# Designing an antibody Fv against a ferredoxin-type domain

The target is a 4Fe-4S ferredoxin-type domain-containing protein from a Deltaproteobacteria bacterium.

Target sequence: MLRKEILIFSERCCGCLLCELICSATNRNAFSPEEAFISVRPDPRGAYFTVQRKEGCKGCGRCVEACPTGALVFEEAA

Starting Fv, numbered sequentially along each chain: VH: EVQLVESGGGLVRPGRSLRLSCTVSGFTFSDYSMSWVRQAPGKGLEWISFIRTKKKGGTKEYAASVKGRFTISRDDSKNIAYLQMNSLKTEDTAVYYCTREEKQRTGKFLFYAMDVWGQGTTVTVSS VL: DIQMTQSPSSLSASVGDRVTITCRTSQDILRFLAWYQQKPGKAPKLLIFDTSRLETGVPSRFSGSGSGTVFTLTISSLQPEDFAAYYCQQDLYWPTTFGQGTRLEIK

Computed backbone of the complex, before any changes:
């Protein structure tokens, strides 16, 4: 159990997919972004992305470490 | 200045209870989470309990070694944190420190640092 | 629970020496490591948090580095007042845990 929360600010996401890659490598022992516990989807019509944590995420935080833009952040738990 | 003072330690027999107090001054107590850390004679540091600010829900956490026997609490109006220790064992013999947990942010990362410690109060549990 | 193992458990060194203490963790804690100094008969004092950030008032001869599961505390030029026990602590998981300590003696 983490002492901190992972928050998502999708508006800061640049679409690099590093979070998906590191999550699948760390938690699935596989290079398979679609099996990651985090997903990044482009907006069909815009320059925006949607970032979501999936069911099964244990909150290891490697995605926060990998994120270059601050779309994923550690914050105080409630 | 910023100060934490523990009290309530003493010599007790196994199975008995003690209540430790941590009196704070020099800062706004209600803005800070607090922890208790103990140190057995000649041994290292062991975190045992945490209480979050009431603004963030007053959440409590315990080490497995004390869970169910110890209860942390706070009275923000009196600037006191408490540790109620029930069913004391000889293994609970230690110096007990209260600590202030300060939030420290570095970009995407948040660290809780135990930046202020009291001088400790000694609890001895022996037959 | 995250096990924190320090090495060495104790060491002696001379004033002016460079000293390195290692903390190894049983699980990846990213960068969420702190170091504390405890002088005999005193409460612990925070030295470093977030692996390498010095707490206010801590001399610049102290430094920290590492990531993941291996971290180091370095004192670049040992001073007589550095005689103490040193503890690492991980701040990522409940329960927060400390290493067993390293006792530093000055020759």
């Amino acid at each position: 159990m983490l002492r901190k929360e992972i928050l998502i600010f999708s508006e800061r996401c640049c679409g690099c997919l590093l979070c998906e890659l590191i999550c699948s490598a760390t938690n699935r022992n596989a290079f398979s972004p679609e099996e990651a516990f985090i997903s990044v989807r482009p907006d069909p019509r815009g320059a925006y992305f949607t970032v979501q944590r999936k069911e099964g995420c244990k909150g290891c935080g490697r995605c926060v470490e990998a994120c270059p833009t601050g779309a994923l952040v550690f914050e105080e738990a409630a | 200045e910023v100060q934490l003072v523990e009290s309530g330690g003493g010599l007790v027999r196994p199975g008995r209870s003690l209540r430790l107090s941590c009196t704070v001054s020099g800062f706004t107590f209600s803005d800070y989470s607090m922890s208790w850390v103990r140190q057995a004679p000649g041994k290292g540091l062991e975190w045992i309990s945490f209480i979050r600010t009431k603004k963030k829900g007053g959440t409590k956490e315990y080490a497995a070694s004390v869970k169910g026997r110890f209860t942390i609490s706070r009275d923000d109006s009196k600037n006191i944190a408490y540790l109620q220790m029930n069913s004391l064992k000889t293994e609970d013999t230690a110096v007990y420190y209260c600590t202030r947990e300060e939030k420290q942010r570095t970009g995407k990362f948040l660290f809780y640092a135990m930046d202020v410690w009291g001088q400790g109060t000694t609890v001895t549990v022996s037959s | 629970d995250i096990q924190m193992t320090q090495s060495p458990s104790s060491l002696s060194a001379s004033v002016g020496d460079r000293v390195t203490i290692t903390c190894r963790t049983s699980q990846d804690i990213l960068r969420f490591l702190a170091w504390y100094q405890q002088k005999p008969g005193k409460a612990p004092k925070l030295l470093i948090f977030d692996t390498s950030r010095l707490e206010t008032g801590v001399p610049s001869r102290f430094s920290g580095s590492g990531s993941g599961t291996v971290f180091t505390l370095t004192i670049s030029s040992l001073q007589p007042e550095d005689f103490a026990a040193y503890y690492c602590q991980q701040d990522l998981y409940w329960p927060t845990t400390f290493g067993q300590g390293t006792r530093l003696e000055i020759k």

Every structure and outcome here is computed, and none is measured.

## 1. Heavy-chain K56R, light-chain Y93L

Heavy-chain K56R with light-chain Y93L leaves predicted binding about the same, so the starting design remains the running best. In CDR-H2, K56 rests against target E76, while arginine adds a salt bridge and a hydrogen bond to that residue's backbone. In CDR-L3, leucine touches target L2 as tyrosine does. Extra contacts do not guarantee a gain.

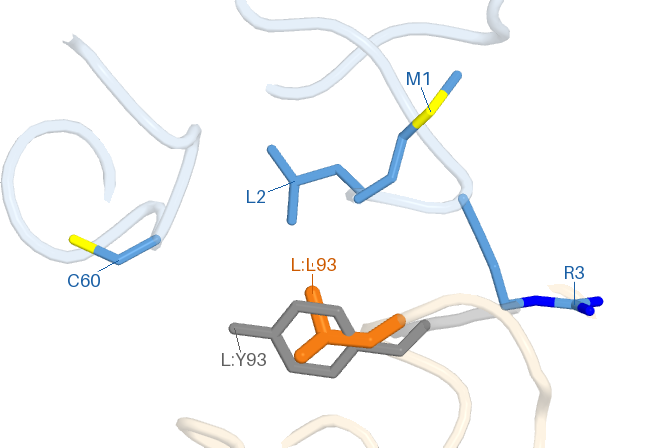
Light-chain Y93L near target M1, L2, R3 and C60, with the old side chain gray, the new one orange and the target blue. Only one of the repeated predictions is pictured each time, with dashes for its possible hydrogen bonds; the text counts only contacts that most of the models share.

## 2. Heavy-chain F109V and Y112W

Heavy-chain F109V and Y112W, both in CDR-H3, are predicted to diminish binding and are dropped. F109 covers target V64, E65 and F74, whereas the smaller valine reaches only F74. Tryptophan keeps the tyrosine's contact with target E76 and adds R3. The lost coverage at 109 is the likelier cost.

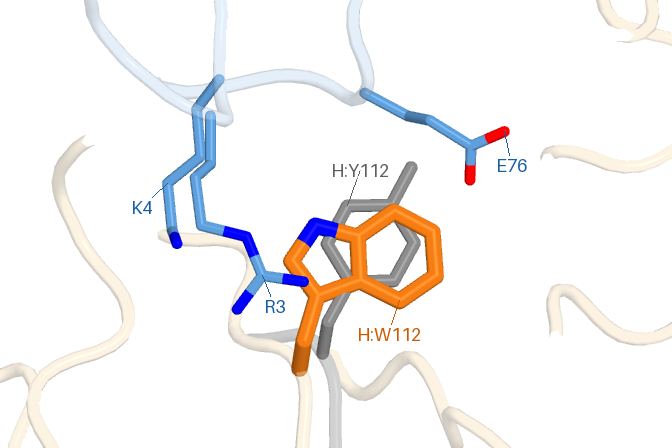
Heavy-chain Y112W beside target R3, K4 and E76.

## 3. Heavy-chain Y112W, light-chain Y93D

Combining heavy-chain Y112W with light-chain Y93D makes little difference in the prediction, and the running best stands. W112 again touches target R3 and E76. D93 trades packing against target L2 for hydrogen bonds to the M1 and L2 backbone. Since W112 seems tolerated here, suspicion for the previous loss falls further on F109V.

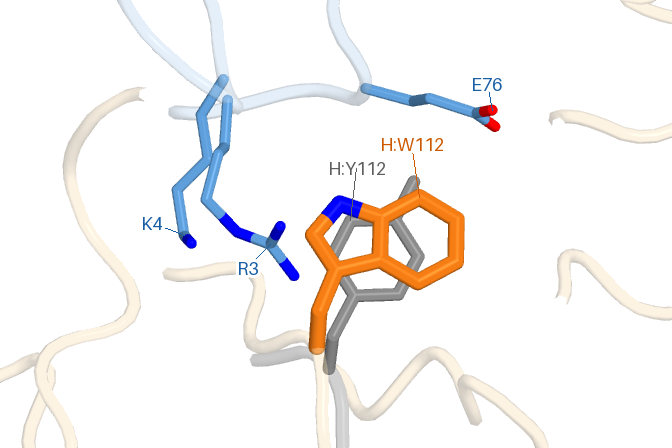
Heavy-chain Y112W with target R3, K4 and E76.

## 4. Heavy-chain R105Q, L110I and A113L, light-chain Y93F

The mutant with heavy-chain R105Q, L110I and A113L and light-chain Y93F comes out ahead in the prediction and becomes the running best. Glutamine gives up the salt bridge to target E75 but still hydrogen-bonds to the F74 backbone. Isoleucine keeps the leucine's backbone hydrogen bond with target K4 and its packing along F74 to E76, and also leans against K4. Position 113 stays off the target, and F93 still touches target L2. A closer fit at 110 may contribute, but no substitution is isolated.

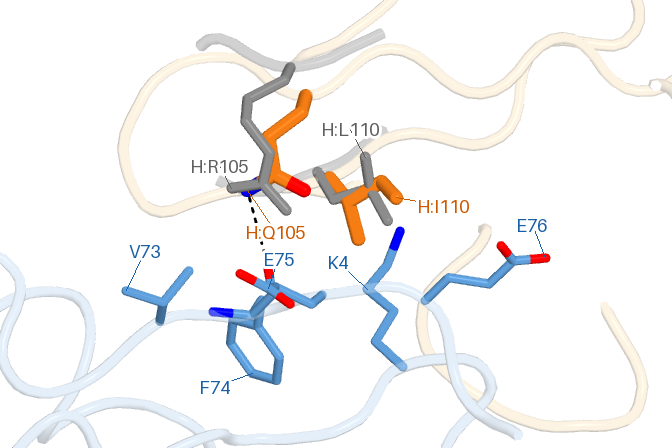
Heavy-chain L110I and R105Q among target K4, V73, F74, E75 and E76.

## 5. Heavy-chain E102L and F109H

Heavy-chain E102L and F109H are expected to hurt greatly and are discarded. Neither residue at 102 holds a lasting contact with the target. Histidine stays against target F74 and hydrogen-bonds to E65, but loses the phenylalanine's packing with V64 and E65. A polar ring probably suits this partly nonpolar patch poorly, though E102L could act through loop shape.

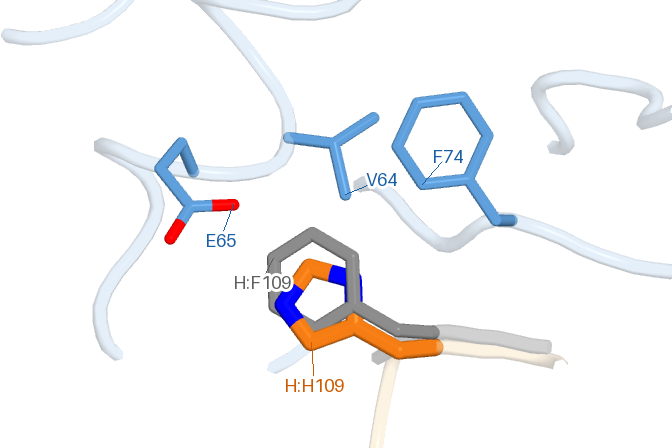
Heavy-chain F109H facing target V64, E65 and F74.

## 6. Heavy-chain F109N, light-chain D91Q

With heavy-chain F109N and light-chain D91Q, the design falls far behind in the prediction, and neither is kept. The Fv cannot be placed reliably, so only the old contacts are informative. Asparagine replaces the ring covering target V64, E65 and F74, and glutamine removes the charge that pairs with target K4. Either could be responsible.

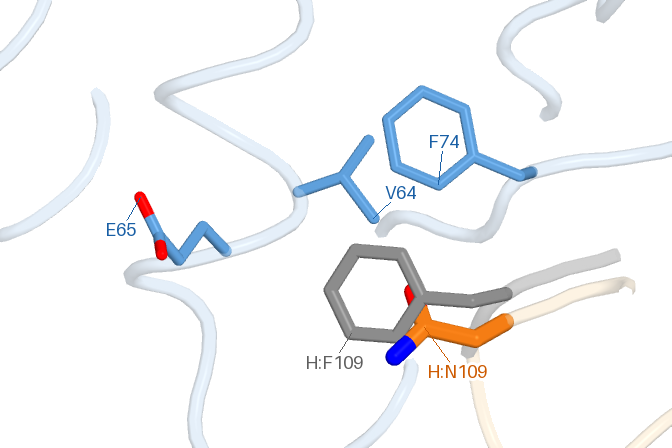
Heavy-chain F109N with target V64, E65 and F74.

## 7. Light-chain Q89T and L92G

Light-chain Q89T and L92G in CDR-L3 are predicted to diminish binding, leaving the running best unchanged. Q89 only grazes target R3, and threonine makes no persistent contact. Glycine preserves the backbone hydrogen bond to R3 but loses the leucine's packing against target L2, K4 and F74. Removing that side chain plausibly leaves a gap and loosens the loop.

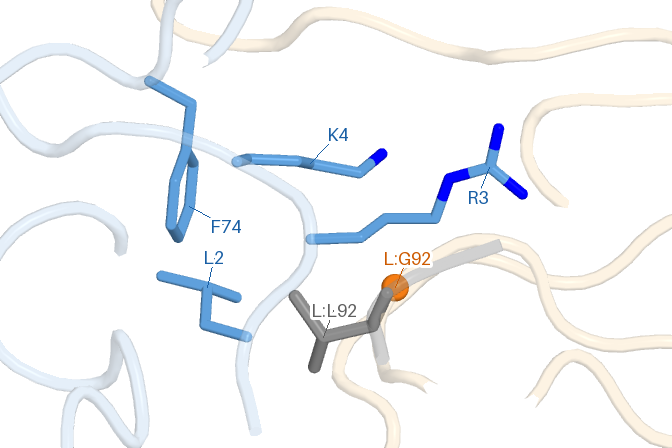
Light-chain L92G near target L2, R3, K4 and F74.

## 8. Heavy-chain G107W, light-chain L92K

Heavy-chain G107W together with light-chain L92K is predicted to boost binding, and this mutant becomes the running best. Where glycine merely brushes target V73, tryptophan lies against P68 and T69. Lysine gives up the leucine's packing with target K4 and F74, keeps L2 and R3, and reaches C60, hydrogen-bonding to the G59 and C60 backbone. Both substitutions engage new loop surface, so either or both may supply the gain.

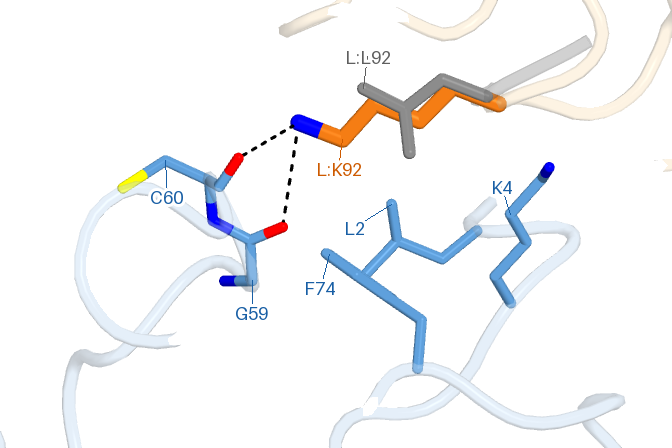
Light-chain L92K among target L2, K4, G59, C60 and F74.

## 9. Light-chain L30F and D91E

The pair light-chain L30F and D91E is expected to hurt and is set aside. In CDR-L1, phenylalanine keeps the leucine's contacts with target G61, E65 and F74 but exchanges R62 for C60. Glutamate retains the salt bridge to target K4. Heavy-chain Q105, K108 and F109 all lose contacts, suggesting that the larger side chains disturb the seating of CDR-H3.

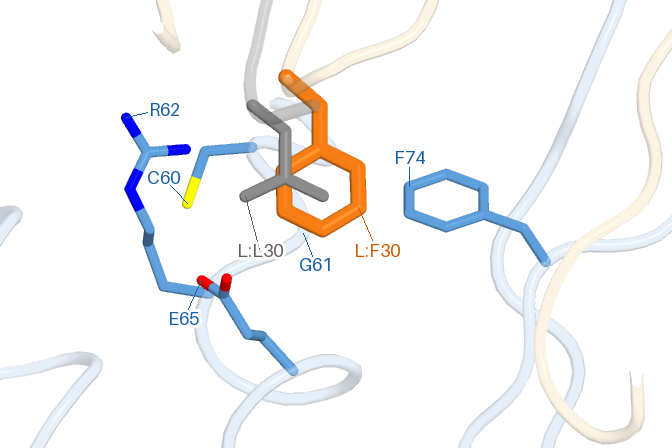
Light-chain L30F beside target C60, G61, R62, E65 and F74.

## 10. Heavy-chain R52L, light-chain L30G

Heavy-chain R52L with light-chain L30G comes out far behind in the prediction and is not carried forward. No dependable binding arrangement emerges. Leucine cannot form the arginine's salt bridge to target E76, and glycine removes the side chain lying across target G61, R62, E65 and F74. This mutant alone cannot separate the two losses.

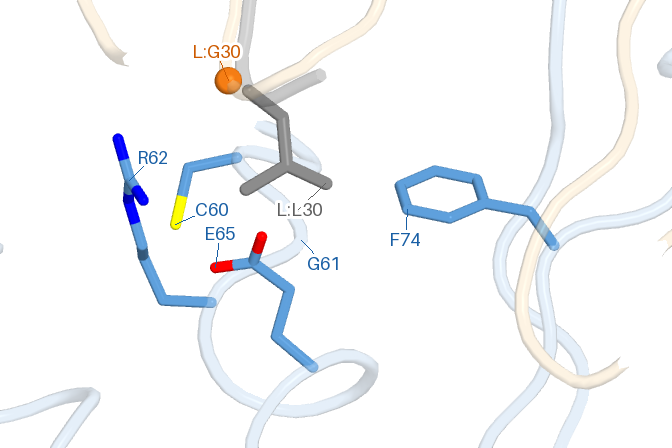
Light-chain L30G, laid onto the earlier design's pose, with target C60, G61, R62, E65 and F74.

## 11. Heavy-chain R52I and Q104R

Heavy-chain R52I and Q104R are expected to help, giving a new running best. Isoleucine forfeits the salt bridge to target E76 and only skims R3, while position 104 has no stable target contact before or after. Heavy-chain F50 now meets target M1 and R3, and heavy-chain E61 meets M1, although light-chain K92 lets go of L2 and R3. The substituted residues' own contacts do not explain the gain. The salt bridge appears dispensable, which points toward L30G in the previous mutant.

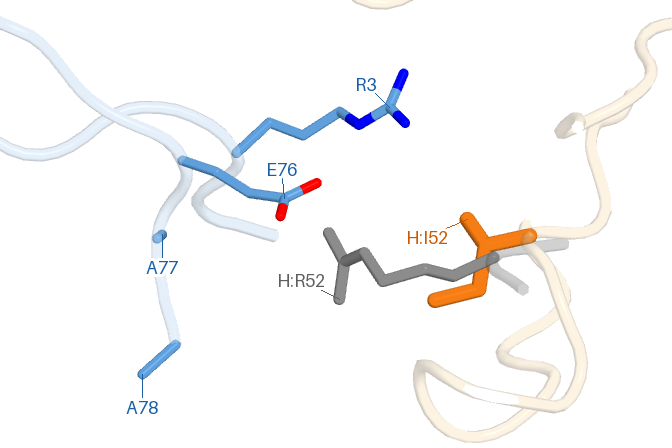
Heavy-chain R52I with target R3, E76, A77 and A78.

## 12. Heavy-chain K56H and F109K

Heavy-chain K56H and F109K are predicted to diminish binding sharply, so both are dropped. The position of the Fv becomes uncertain. Histidine, usually neutral, is a weak replacement for the lysine now paired with target E76. Lysine at 109 puts a charge where a ring covers target V64, E65 and F74, and the loss fits the other replacements of F109.

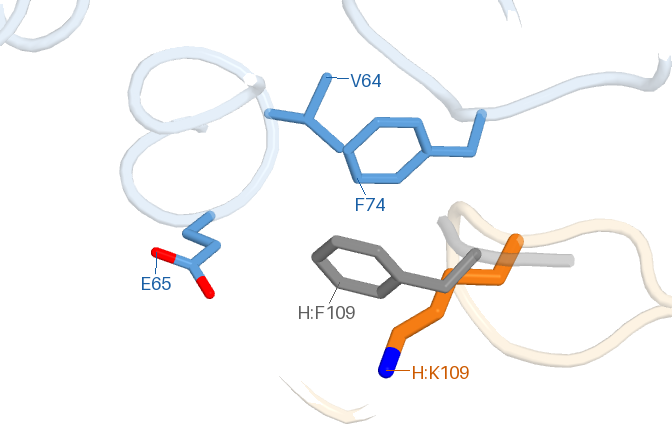
Heavy-chain F109K near target V64, E65 and F74.

## 13. Heavy-chain S33T, light-chain F32L

Introducing heavy-chain S33T and light-chain F32L is expected to hurt badly, and the running best stays. Threonine in CDR-H1 gains only a faint touch of target R3. F32 lies against target K4 and F74, but leucine scarcely reaches K4, and heavy-chain I110 also loses F74. The aromatic ring probably supports the packing of both chains here.

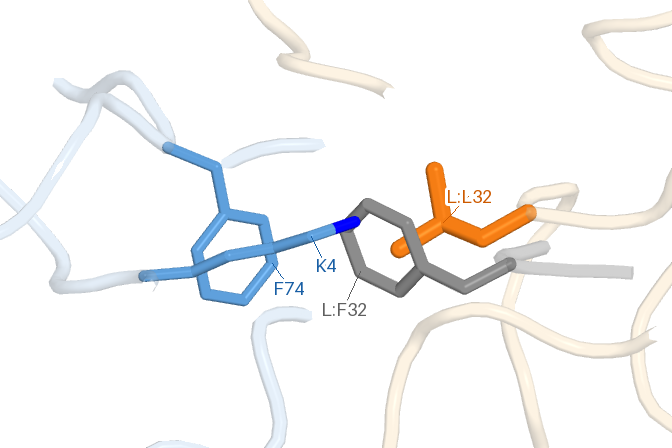
Light-chain F32L beside target K4 and F74.

## 14. Heavy-chain E101D, light-chain W94Y

Heavy-chain E101D plus light-chain W94Y comes out behind in the prediction and is not adopted. Aspartate keeps the charge but loses the salt bridge to target R3, presumably because it is too short. Tyrosine touches R3 in place of the tryptophan's partner, target M1. Both substitutions are conservative, yet each gives up a contact at the target's N-terminus.

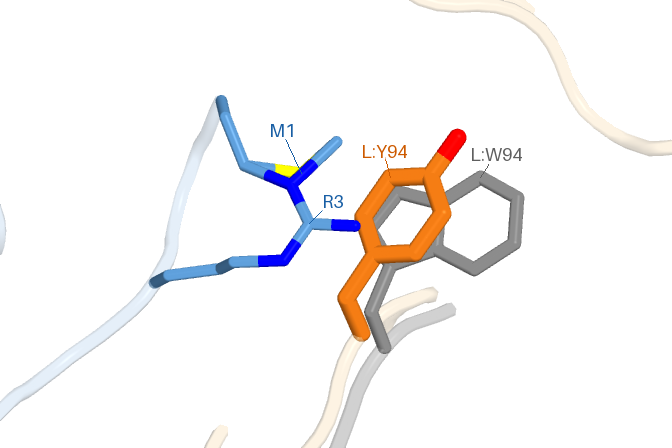
Light-chain W94Y with target M1 and R3.

## 15. Heavy-chain E101Q and Y112F, light-chain D28N and K92L

Heavy-chain E101Q and Y112F with light-chain D28N and K92L are predicted to diminish binding severely, and none is kept. The amides at 101 and 28 lose salt bridges to target R3 and R62. F112 lacks the hydroxyl for bonding to the R3 backbone, and L92 loses target G59 and C60. The Fv shifts, bringing Q101 and F112 toward target R45. Leucine at 92 is compatible with the starting pose, so the other substitutions or their combination are likelier causes.

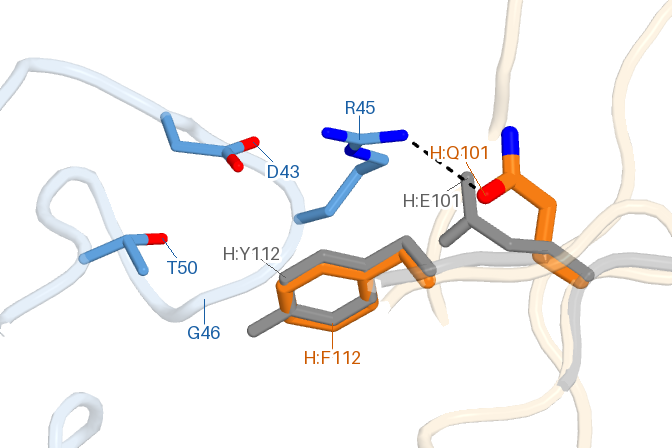
Heavy-chain Y112F and E101Q, with the old binder laid onto the new pose, near target D43, R45, G46 and T50.

## What the predictions favor

The best design is mutant 11, far ahead of the start in the prediction and with a confidently modelled interface. It carries heavy-chain R52I, Q104R, R105Q, G107W, L110I and A113L, and light-chain L92K and Y93F.

Final sequence: VH: EVQLVESGGGLVRPGRSLRLSCTVSGFTFSDYSMSWVRQAPGKGLEWISFIITKKKGGTKEYAASVKGRFTISRDDSKNIAYLQMNSLKTEDTAVYYCTREEKRQTWKFIFYLMDVWGQGTTVTVSS VL: DIQMTQSPSSLSASVGDRVTITCRTSQDILRFLAWYQQKPGKAPKLLIFDTSRLETGVPSRFSGSGSGTVFTLTISSLQPEDFAAYYCQQDKFWPTTFGQGTRLEIK

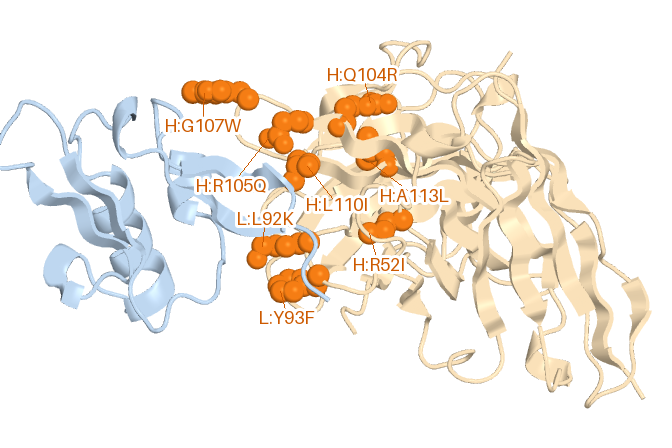
The final complex, with the target pale blue, the binder pale orange and side chains that differ from the start as orange spheres.

The predictions favor nonpolar packing around target F74, supplied by aromatic heavy-chain F109 and light-chain F32 and by aliphatic heavy-chain I110 and light-chain L30. Heavy-chain K108, never varied, hydrogen-bonds to the target backbone at V64, E65, C67 and F74. At the edges, large or long side chains fit: heavy-chain W107 at target P68 to G70, light-chain K92 at G59 and C60, and light-chain W94 at M1.

They also favor complementary charges with suitable reach. Heavy-chain E101, light-chain D91 and light-chain D28 pair with target R3, K4 and R62, respectively, while heavy-chain K56 and K103 meet target E76. The arginines at heavy-chain 52 and 105 appear replaceable, and light-chain 93 tolerates varied chemistry.

Since every mutant combines substitutions, these assignments remain inferences. The predictions argue against smaller or polar replacements for heavy-chain F109 and against shrinking light-chain F32. They likewise disfavor glycine at light-chain 30 or 92, and neutralizing or resizing the acidic residues that face the target's basic side chains.